Designing an antibody Fv against biotin carboxyl carrier protein

A lysine at the tip of a hairpin turn is the landmark of this target, the biotin carboxyl carrier protein of bacterial acetyl-CoA carboxylase, and it is where biotin is normally attached. All structures and binding effects described here were computed rather than measured, and the predictions may be mistaken.

Target sequence: MVVPEDEAAQNASLIKSPMVGTFYRSPTPDAPPFIQVGSIVQPDTIVCILEAMKVMNEIKAGLHGKVTEILAENASPVEFGQPLFRLGPV

Starting antibody: VH: QVHLQQSGAELMKPGASVKISCKATGYTFTNYYIEWVKQRPGHGLEWLGEIKPFLGKAHYNEKFKGKATFTTDTSSNTAYMQLSSLTSEDSAVYYCSRGDGQTGESYWGQGTSVTVSS VL: DIVMTQATPSIPVTPGESVSISCRSNKSTVKGDPDNALYWFLQRPGQSPRLLIFRDDERGSGVPDRFSGSGSGTAFTLRISRVEAADVGIYFCLQELGHLSTFGAGTKLELK

The predicted pose of the binder on its target:
């Protein structure tokens, strides 16, 4: 079965978790989020922290675009490949 | 260039409290857990627990709940361990360590000797 | 309640020999689980512990390849080929399970 063109494009515009871990939107609890809806990101923009194996990993967007939706909940577990942010046209 | 520098030796009386420091340099302090380990003479290593500086959240070995308390000061990149109600069983060398289960880098402080004389 | 057993408290060795050190747990690890792993440490006399093996069988940074870890589940082995004088000390296993960790009692490696 061929994946519909709209679904494939929508999946290509997602920032997905590269690992299993705990998702955090900010560099510390007191700091503002790295990004929010409306933020413009470049591939090397830090978008969140994923904690795994007692290390807080800064995660890069890996894509260029404008954040349209935040798909993961702060301080919640995420799985490999789980969508974290949706991007749209700048 | 990662370094964990612990405070100096302590000679304490029974019933007192002591606070040991572990100052971290050479890395982003909030990106890693700090673990605490006890070693009495003639005994092996005992894991006391860990603290996540990012949240200020600690997890303790049940045996040491109420004995040890972990805190951090992220402005000075320093972790602390307080031992309360000291007894001779608390005489030991205490280590802080920063582990990295992703890369296998591991750094330990030089140890802090606590001696509780009766 | 993790119980780590290193059944052999001391092993005498001659430089150049190969030796294996065993560690058993009452709680199984799961390979690939970032919260359930086994570690090996060496503590030389008068020194802080040094990581040798993490995640069951991966060598720590700067650890020579004559050190190797093996095993899974509840039984683990550290093998040291061509033992050197600098390898004397106490070897500890550590199991991490969730937010808790437990050391084994240690196995001392001594020159004959």
């Amino acid at each position: 079965m061929v994946v519909p063109e709209d679904e494939a494009a929508q999946n290509a515009s997602l920032i997905k978790s590269p690992m299993v871990g705990t998702f955090y939107r900010s560099p510390t609890p007191d700091a503002p989020p790295f990004i929010q809806v409306g933020s413009i990101v470049q591939p090397d923009t830090i978008v969140c922290i994923l904690e795994a194996m007692k290390v807080m990993n800064e995660i890069k967007a890996g894509l260029h675009g404008k954040v349209t939706e935040i798909l993961a909940e702060n301080a919640s577990p995420v799985e490999f490949g789980q969508p974290l942010f949706r991007l749209g046209p700048v | 260039q990662v370094h964990l520098q612990q405070s100096g030796a302590e000679l304490m009386k029974p019933g007192a409290s002591v606070k040991i420091s572990c100052k971290a340099t050479g890395y982003t302090f909030t990106n890693y857990y700090i673990e605490w380990v006890k070693q009495r003479p003639g005994h092996g290593l005992e894991w006391l627990g860990e603290i996540k500086p990012f949240l200020g959240k600690a997890h303790y070995n049940e045996k040491f709940k109420g004995k040890a308390t972990f805190t951090t000061d992220t402005s000075s990149n320093t972790a602390y361990m307080q031992l309360s109600s000291l007894t001779s069983e608390d005489s030991a060398v205490y280590y802080c360590s920063r582990g990295d289960g992703q890369t296998g880098e591991s750094y330990w402080g030089q140890g802090t000797s606590v001696t509780v004389s009766s | 309640d993790i119980v780590m057993t290193q059944a052999t408290p001391s092993i005498p060795v001659t430089p150049g020999e190969s030796v294996s050190i065993s560690c058993r747990s009452n709680k199984s690890t799961v390979k690939g689980d970032p919260d359930n792993a086994l570690y090996w440490f060496l503590q030389r006399p008068g020194q802080s512990p040094r990581l040798l093996i993490f995640r069951d069988d991966e060598r720590g940074s700067g650890v020579p390849d004559r050190f190797s870890g093996s095993g899974s589940g509840t039984a683990f082995t550290l093998r040291i080929s061509r033992v050197e004088a600098a390898d004397v000390g106490i070897y500890f296993c550590l199991q991490e399970l969730g937010h808790l960790s437990t050391f084994g009692a240690g196995t001392k490696l001594e020159l004959k």

The lysine is the target's K54, and numbering runs sequentially along each chain, with no antibody scheme applied. The starting Fv could not be placed on the target with confidence. Each mutant was made from the best design up to that point, the working design, and compared with it.

1. In the heavy-chain Y33V+F54L mutant, the predicted bond with the target was about as strong as in the starting design. The swaps replaced aromatic rings in CDR-H1 and CDR-H2 with smaller aliphatic groups. Neither antibody had a reliable binding geometry, so the tie said little about either ring, and the swaps were set aside.

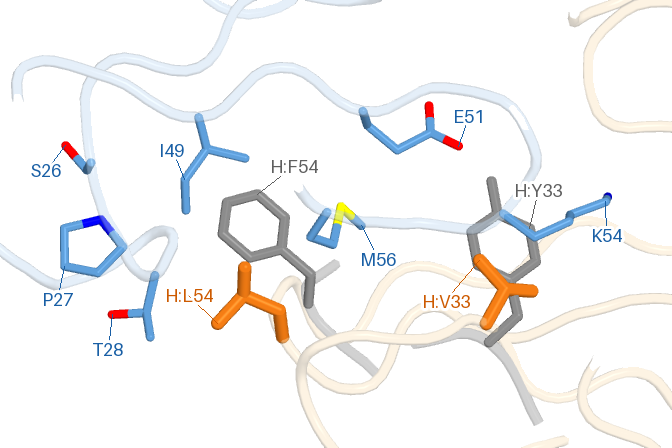
Heavy-chain Y33V+F54L with target residues including I49, E51, K54 and M56; old side chains are gray, new ones orange and the target's residues blue. Here and below, any dashes link polar atoms that lie close in one sampled model; the description keeps to bonds found in a majority of the models.

2. With heavy-chain Y32L, the modelled interaction suffered. Leucine kept this CDR-H1 position hydrophobic but gave up the flat ring and its hydroxyl. With the complex still uncertain, no contact could account for the loss, and tyrosine stayed.

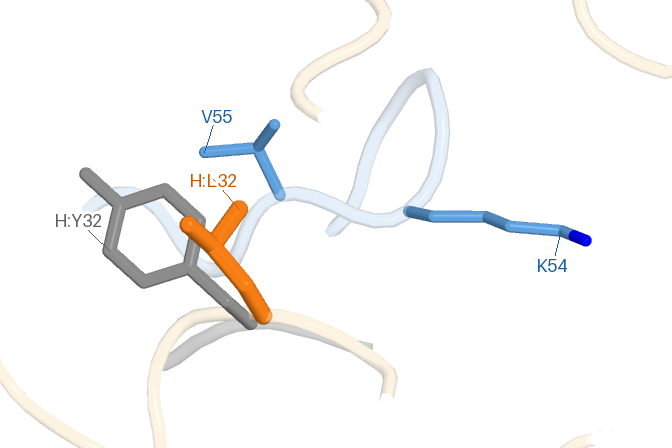
Heavy-chain Y32L with the target's K54 and V55.

3. Against the working design, heavy-chain N31D plus light-chain S101T roughly tied on predicted affinity. One swap put a negative charge in CDR-H1 and the other added a methyl group in CDR-L3. The Fv still had no settled position, and neither was kept.

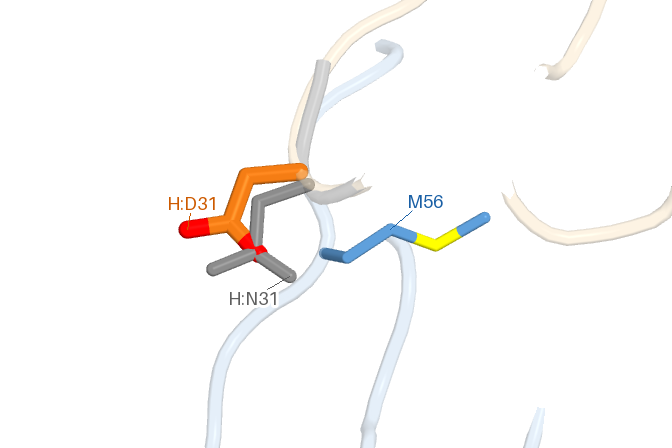
Heavy-chain N31D with the target's M56.

4. Heavy-chain K52N was predicted to strengthen binding greatly. The Fv now docked convincingly, although the new asparagine in CDR-H2 only grazed the target's E51. I would infer that the benefit lay in removing the lysine, whose length or positive charge may have hindered the approach to a site with a prominent lysine of its own. This became the working design.

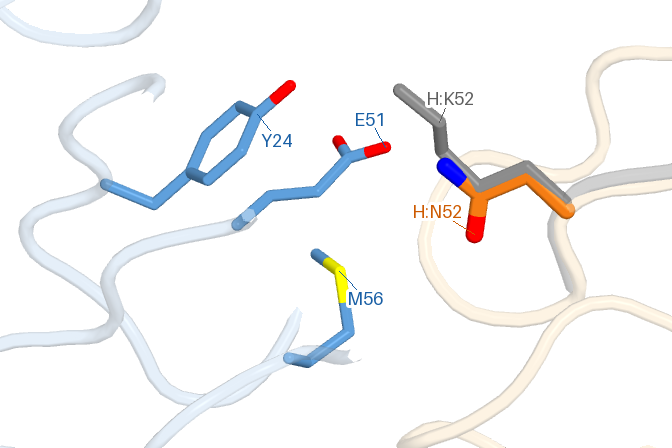
Heavy-chain K52N with the target's Y24, E51 and M56.

5. In the mutant combining heavy-chain N31I with light-chain H99Y, the computed bond was weaker. Isoleucine preserved the backbone-to-backbone hydrogen bond with the target's M56 but lost the asparagine's packing against that residue. The tyrosine in CDR-L3, like the histidine, only brushed the target's K54. In CDR-H3, heavy-chain D100 stopped resting against the target's V55, and heavy-chain G101 lost its backbone hydrogen bond to the target's M53. The cost could not be assigned to one swap, and both were dropped.

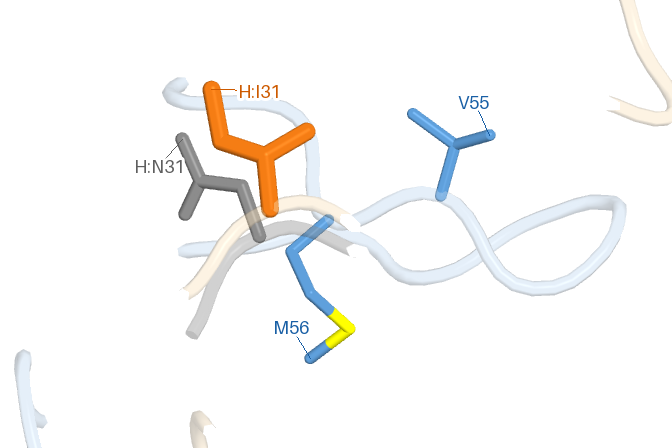
Heavy-chain N31I with the target's V55 and M56.

6. With heavy-chain N31W+G101A, the predicted interaction benefited. Tryptophan held the backbone hydrogen bond and lay across both M56 and E58 of the target, as a broad ring can do on an exposed strand. Alanine traded glycine's backbone hydrogen bond to the target's M53 for packing against it. Heavy-chain F54 also reached the target's I49, while heavy-chain D100 eased away from the target's V55. The added nonpolar contact probably outweighed the losses, though either swap might have been responsible. Both entered the working design.

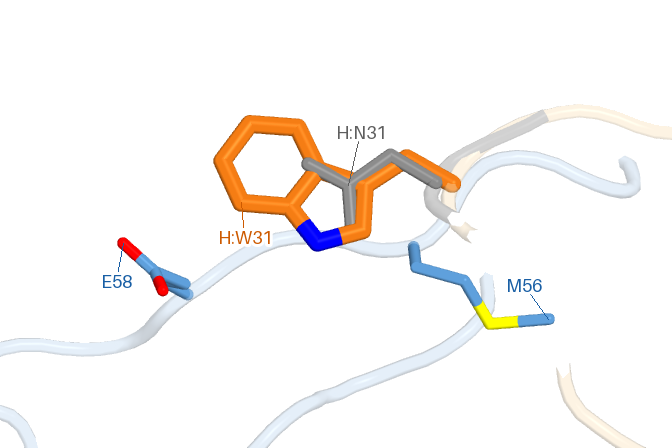
Heavy-chain N31W with the target's M56 and E58.

7. Heavy-chain T30V came out about level on predicted affinity. Threonine and valine are similar in shape, and each only skimmed the target's M56, so the hydroxyl seemed to matter little at this edge of CDR-H1. Threonine was retained.

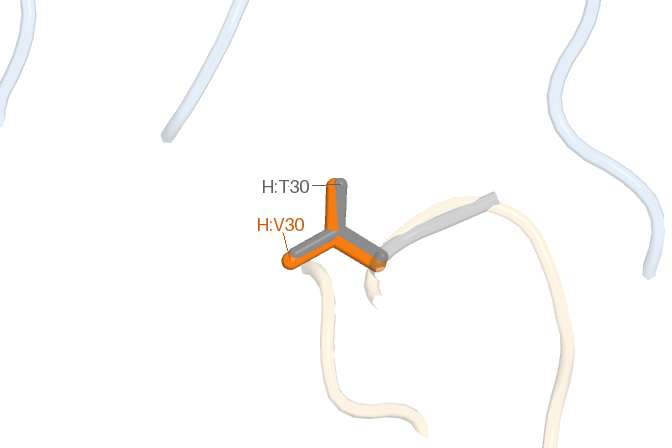
Heavy-chain T30V, with no target residue near enough to be drawn.

8. Heavy-chain Y32F+Y33R was predicted to weaken binding severely. Phenylalanine lay against the target's V55 just as tyrosine had. Arginine still ran alongside the target's K54, but it brought like charges together and gave up the tyrosine's hydrogen bond to the target's E51. Heavy-chain F54 also shifted from the target's I49 toward its P29. Repulsion was the likeliest explanation, although the arginine was not tested alone. The pair was discarded.

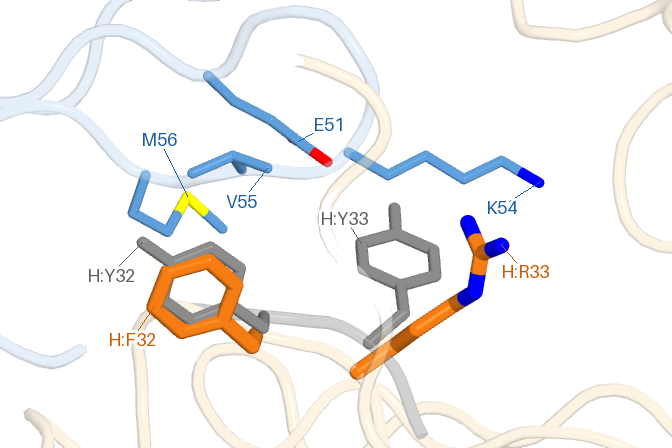
Heavy-chain Y32F+Y33R with the target's E51, K54, V55 and M56.

9. In the heavy-chain Y32F+L55Y mutant, the modelled bond was far weaker. Phenylalanine again kept contact with the target's V55, and the new CDR-H2 tyrosine pressed against the target's Y24 and P29, which leucine had hardly reached. Heavy-chain E50 and F54 gained packing with the target's K54 and P29, respectively. These contacts did not explain the loss. Since Y32F was shared with the previous mutant, the missing hydroxyl may have mattered in both. Neither swap was kept.

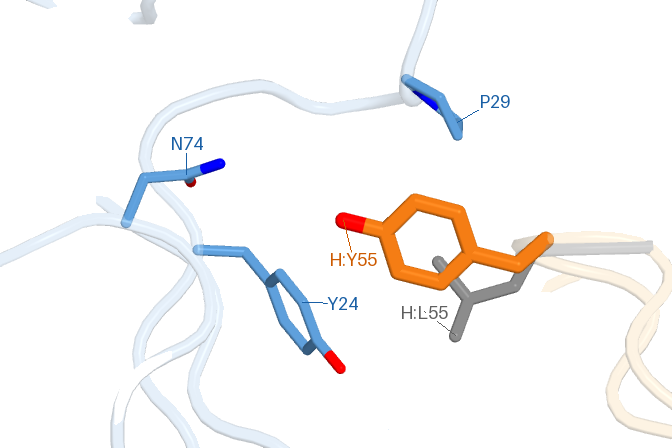
Heavy-chain L55Y with the target's Y24, P29 and N74.

10. With heavy-chain F54Y+A101I, the computed interaction suffered. The phenylalanine had sat in a largely nonpolar patch formed by the target's Y24, P27, T28, I49 and M56. Tyrosine hydrogen-bonded to the backbone of the target's S26 and reached its P29, but left its I49. Isoleucine still met the target's M53, while neighbouring heavy-chain Q102 lost both its hydrogen bond to the target's A52 backbone and its packing against the target's V55. A displaced ring or a crowded CDR-H3 could have been the cause, and the working design stood.

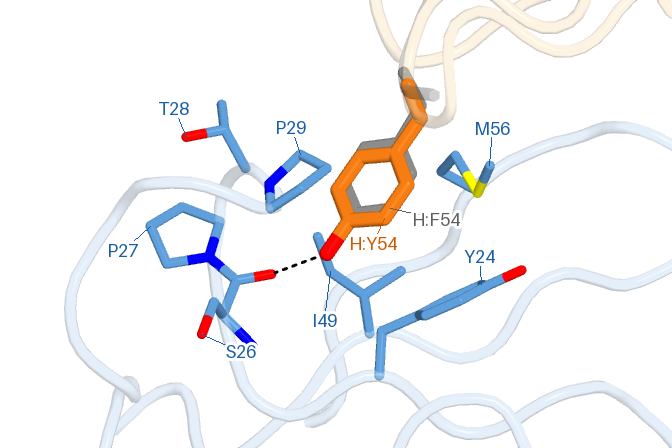
Heavy-chain F54Y with the target's Y24, S26, P27, T28, P29, I49 and M56.

11. Heavy-chain E50R+F54S lost heavily on predicted affinity, and the complex could no longer be modelled reliably. The glutamate had formed a salt bridge with the target's K54, and arginine reversed that charge. Serine was presumably too small and polar to cover the patch the phenylalanine had occupied. Either change might have sufficed, and both were rejected.

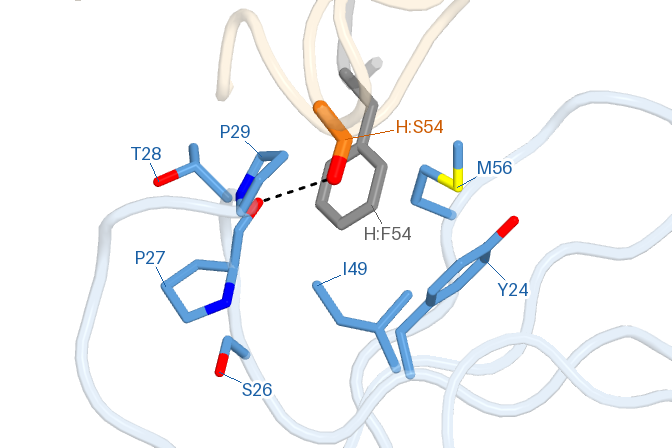
Heavy-chain F54S with target residues including Y24, P27, T28, I49 and M56.

12. Light-chain G98F was predicted to weaken binding. This CDR-L3 position kept its backbone hydrogen bond to the target's K54, but the ring found no new partner, and heavy-chain A101 lost contact with the target's M53. The bulk may have disturbed the way the loops closed around the hairpin, so glycine remained.

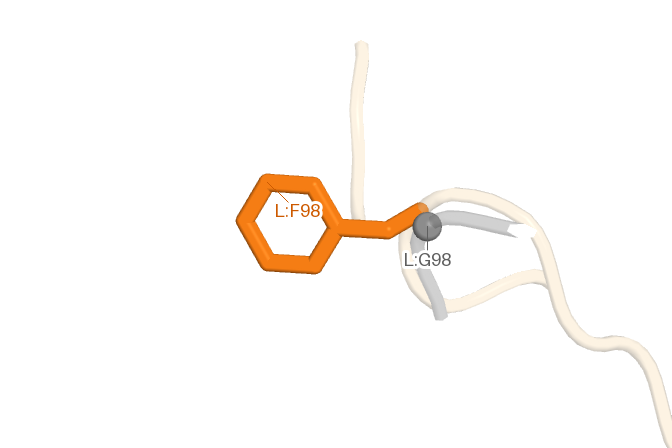
Light-chain G98F, with no target residue near enough to be drawn.

13. In the heavy-chain D100N mutant, the predicted bond was about as strong as in the working design. Both side chains made only glancing contact with the target's V55, which suggested that the charge contributed little. The swap was not carried forward.

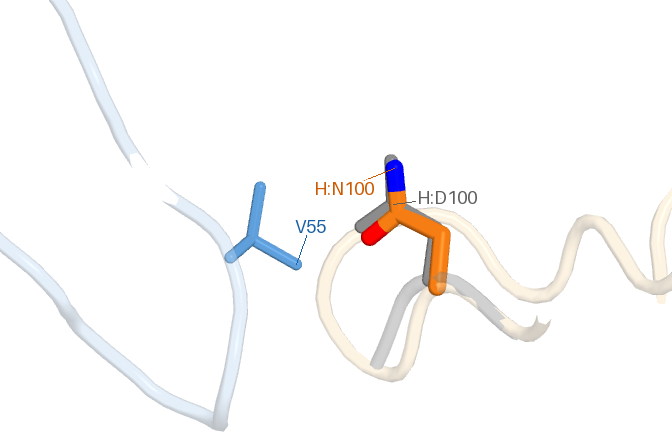
Heavy-chain D100N with the target's V55.

14. With heavy-chain D100E+A101N, the modelled interaction suffered. The longer glutamate made no lasting contact, where aspartate had just reached the target's V55. Asparagine stayed against the target's M53 and added a hydrogen bond to its backbone, which may not have repaid the cost of taking an amide out of water. Both swaps were dropped.

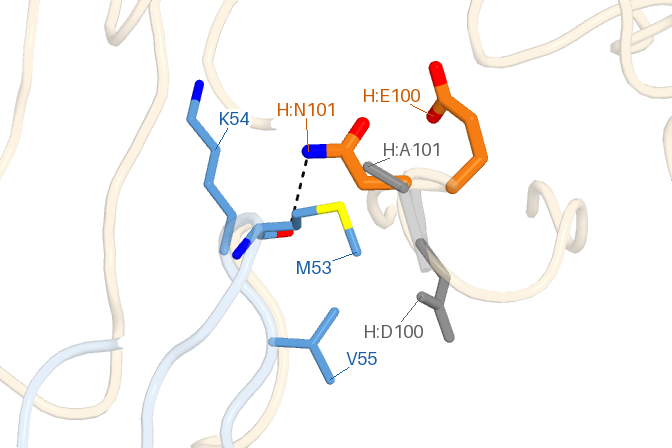
Heavy-chain D100E+A101N with the target's M53, K54 and V55.

15. Against the working design, heavy-chain W31Y plus light-chain V30P won on predicted affinity. Tyrosine kept tryptophan's backbone hydrogen bond to the target's M56 and its packing against the target's M56 and E58. It also reached the target's I49 and hydrogen-bonded to that same E58. Neither valine nor proline in CDR-L1 made steady contact. Tyrosine was the more evident contributor, though proline could have helped by stiffening its loop. Both were kept.

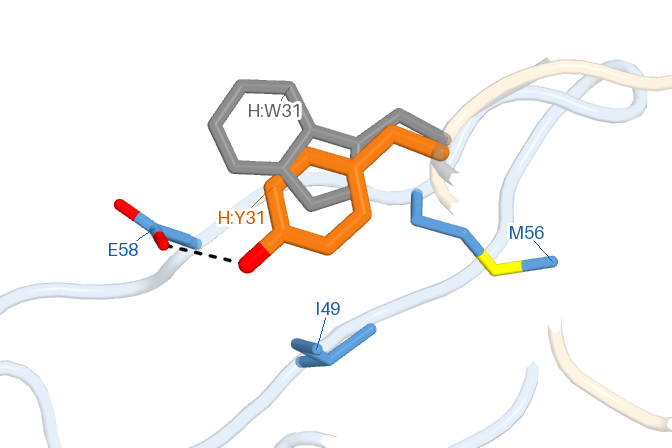
Heavy-chain W31Y with the target's I49, M56 and E58.

That mutant was the best overall, with a confidently modelled interface and far stronger predicted binding than the start. Its net changes were heavy-chain N31Y+K52N+G101A and light-chain V30P.

Final antibody: VH: QVHLQQSGAELMKPGASVKISCKATGYTFTYYYIEWVKQRPGHGLEWLGEINPFLGKAHYNEKFKGKATFTTDTSSNTAYMQLSSLTSEDSAVYYCSRGDAQTGESYWGQGTSVTVSS VL: DIVMTQATPSIPVTPGESVSISCRSNKSTPKGDPDNALYWFLQRPGQSPRLLIFRDDERGSGVPDRFSGSGSGTAFTLRISRVEAADVGIYFCLQELGHLSTFGAGTKLELK

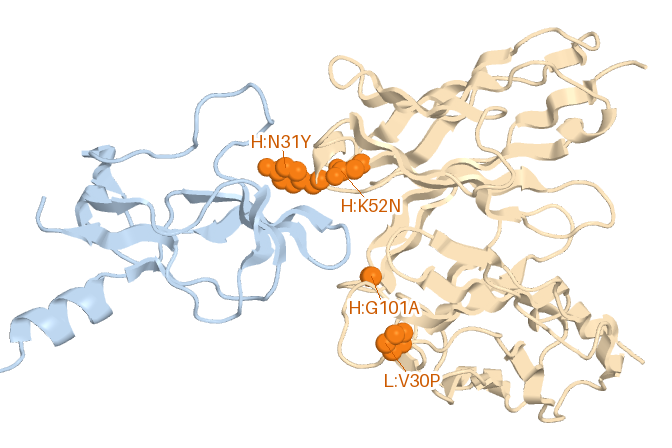
The final complex, with the target pale blue, the antibody pale orange and side chains that differ from the start as orange spheres.

The predictions favored an acidic welcome for the target's K54: salt bridges from heavy-chain E50 and light-chain E96, and a backbone hydrogen bond from light-chain G98. Heavy-chain Y33 lay beside the lysine and hydrogen-bonded to the target's E51. The target's M53 was enclosed by heavy-chain A101 and Q102 and light-chain P34 and R55, with the glutamine also bonding to the target's A52 backbone.

Away from the tip, the models favored aromatic rings. Heavy-chain Y31 covered the target's I49, M56 and E58, heavy-chain Y32 met its V55, and heavy-chain F54 filled the patch between its Y24, P27 and I49, with heavy-chain L55 alongside.

The predictions argued against lysine at heavy-chain 52 and bulk at light-chain 98. Less firmly, because those swaps came in pairs, they disfavored arginine at heavy-chain 33 or 50 and anything larger than alanine at heavy-chain 101. Replacing heavy-chain Y32 never helped, and extra contacts alone did not guarantee better computed binding.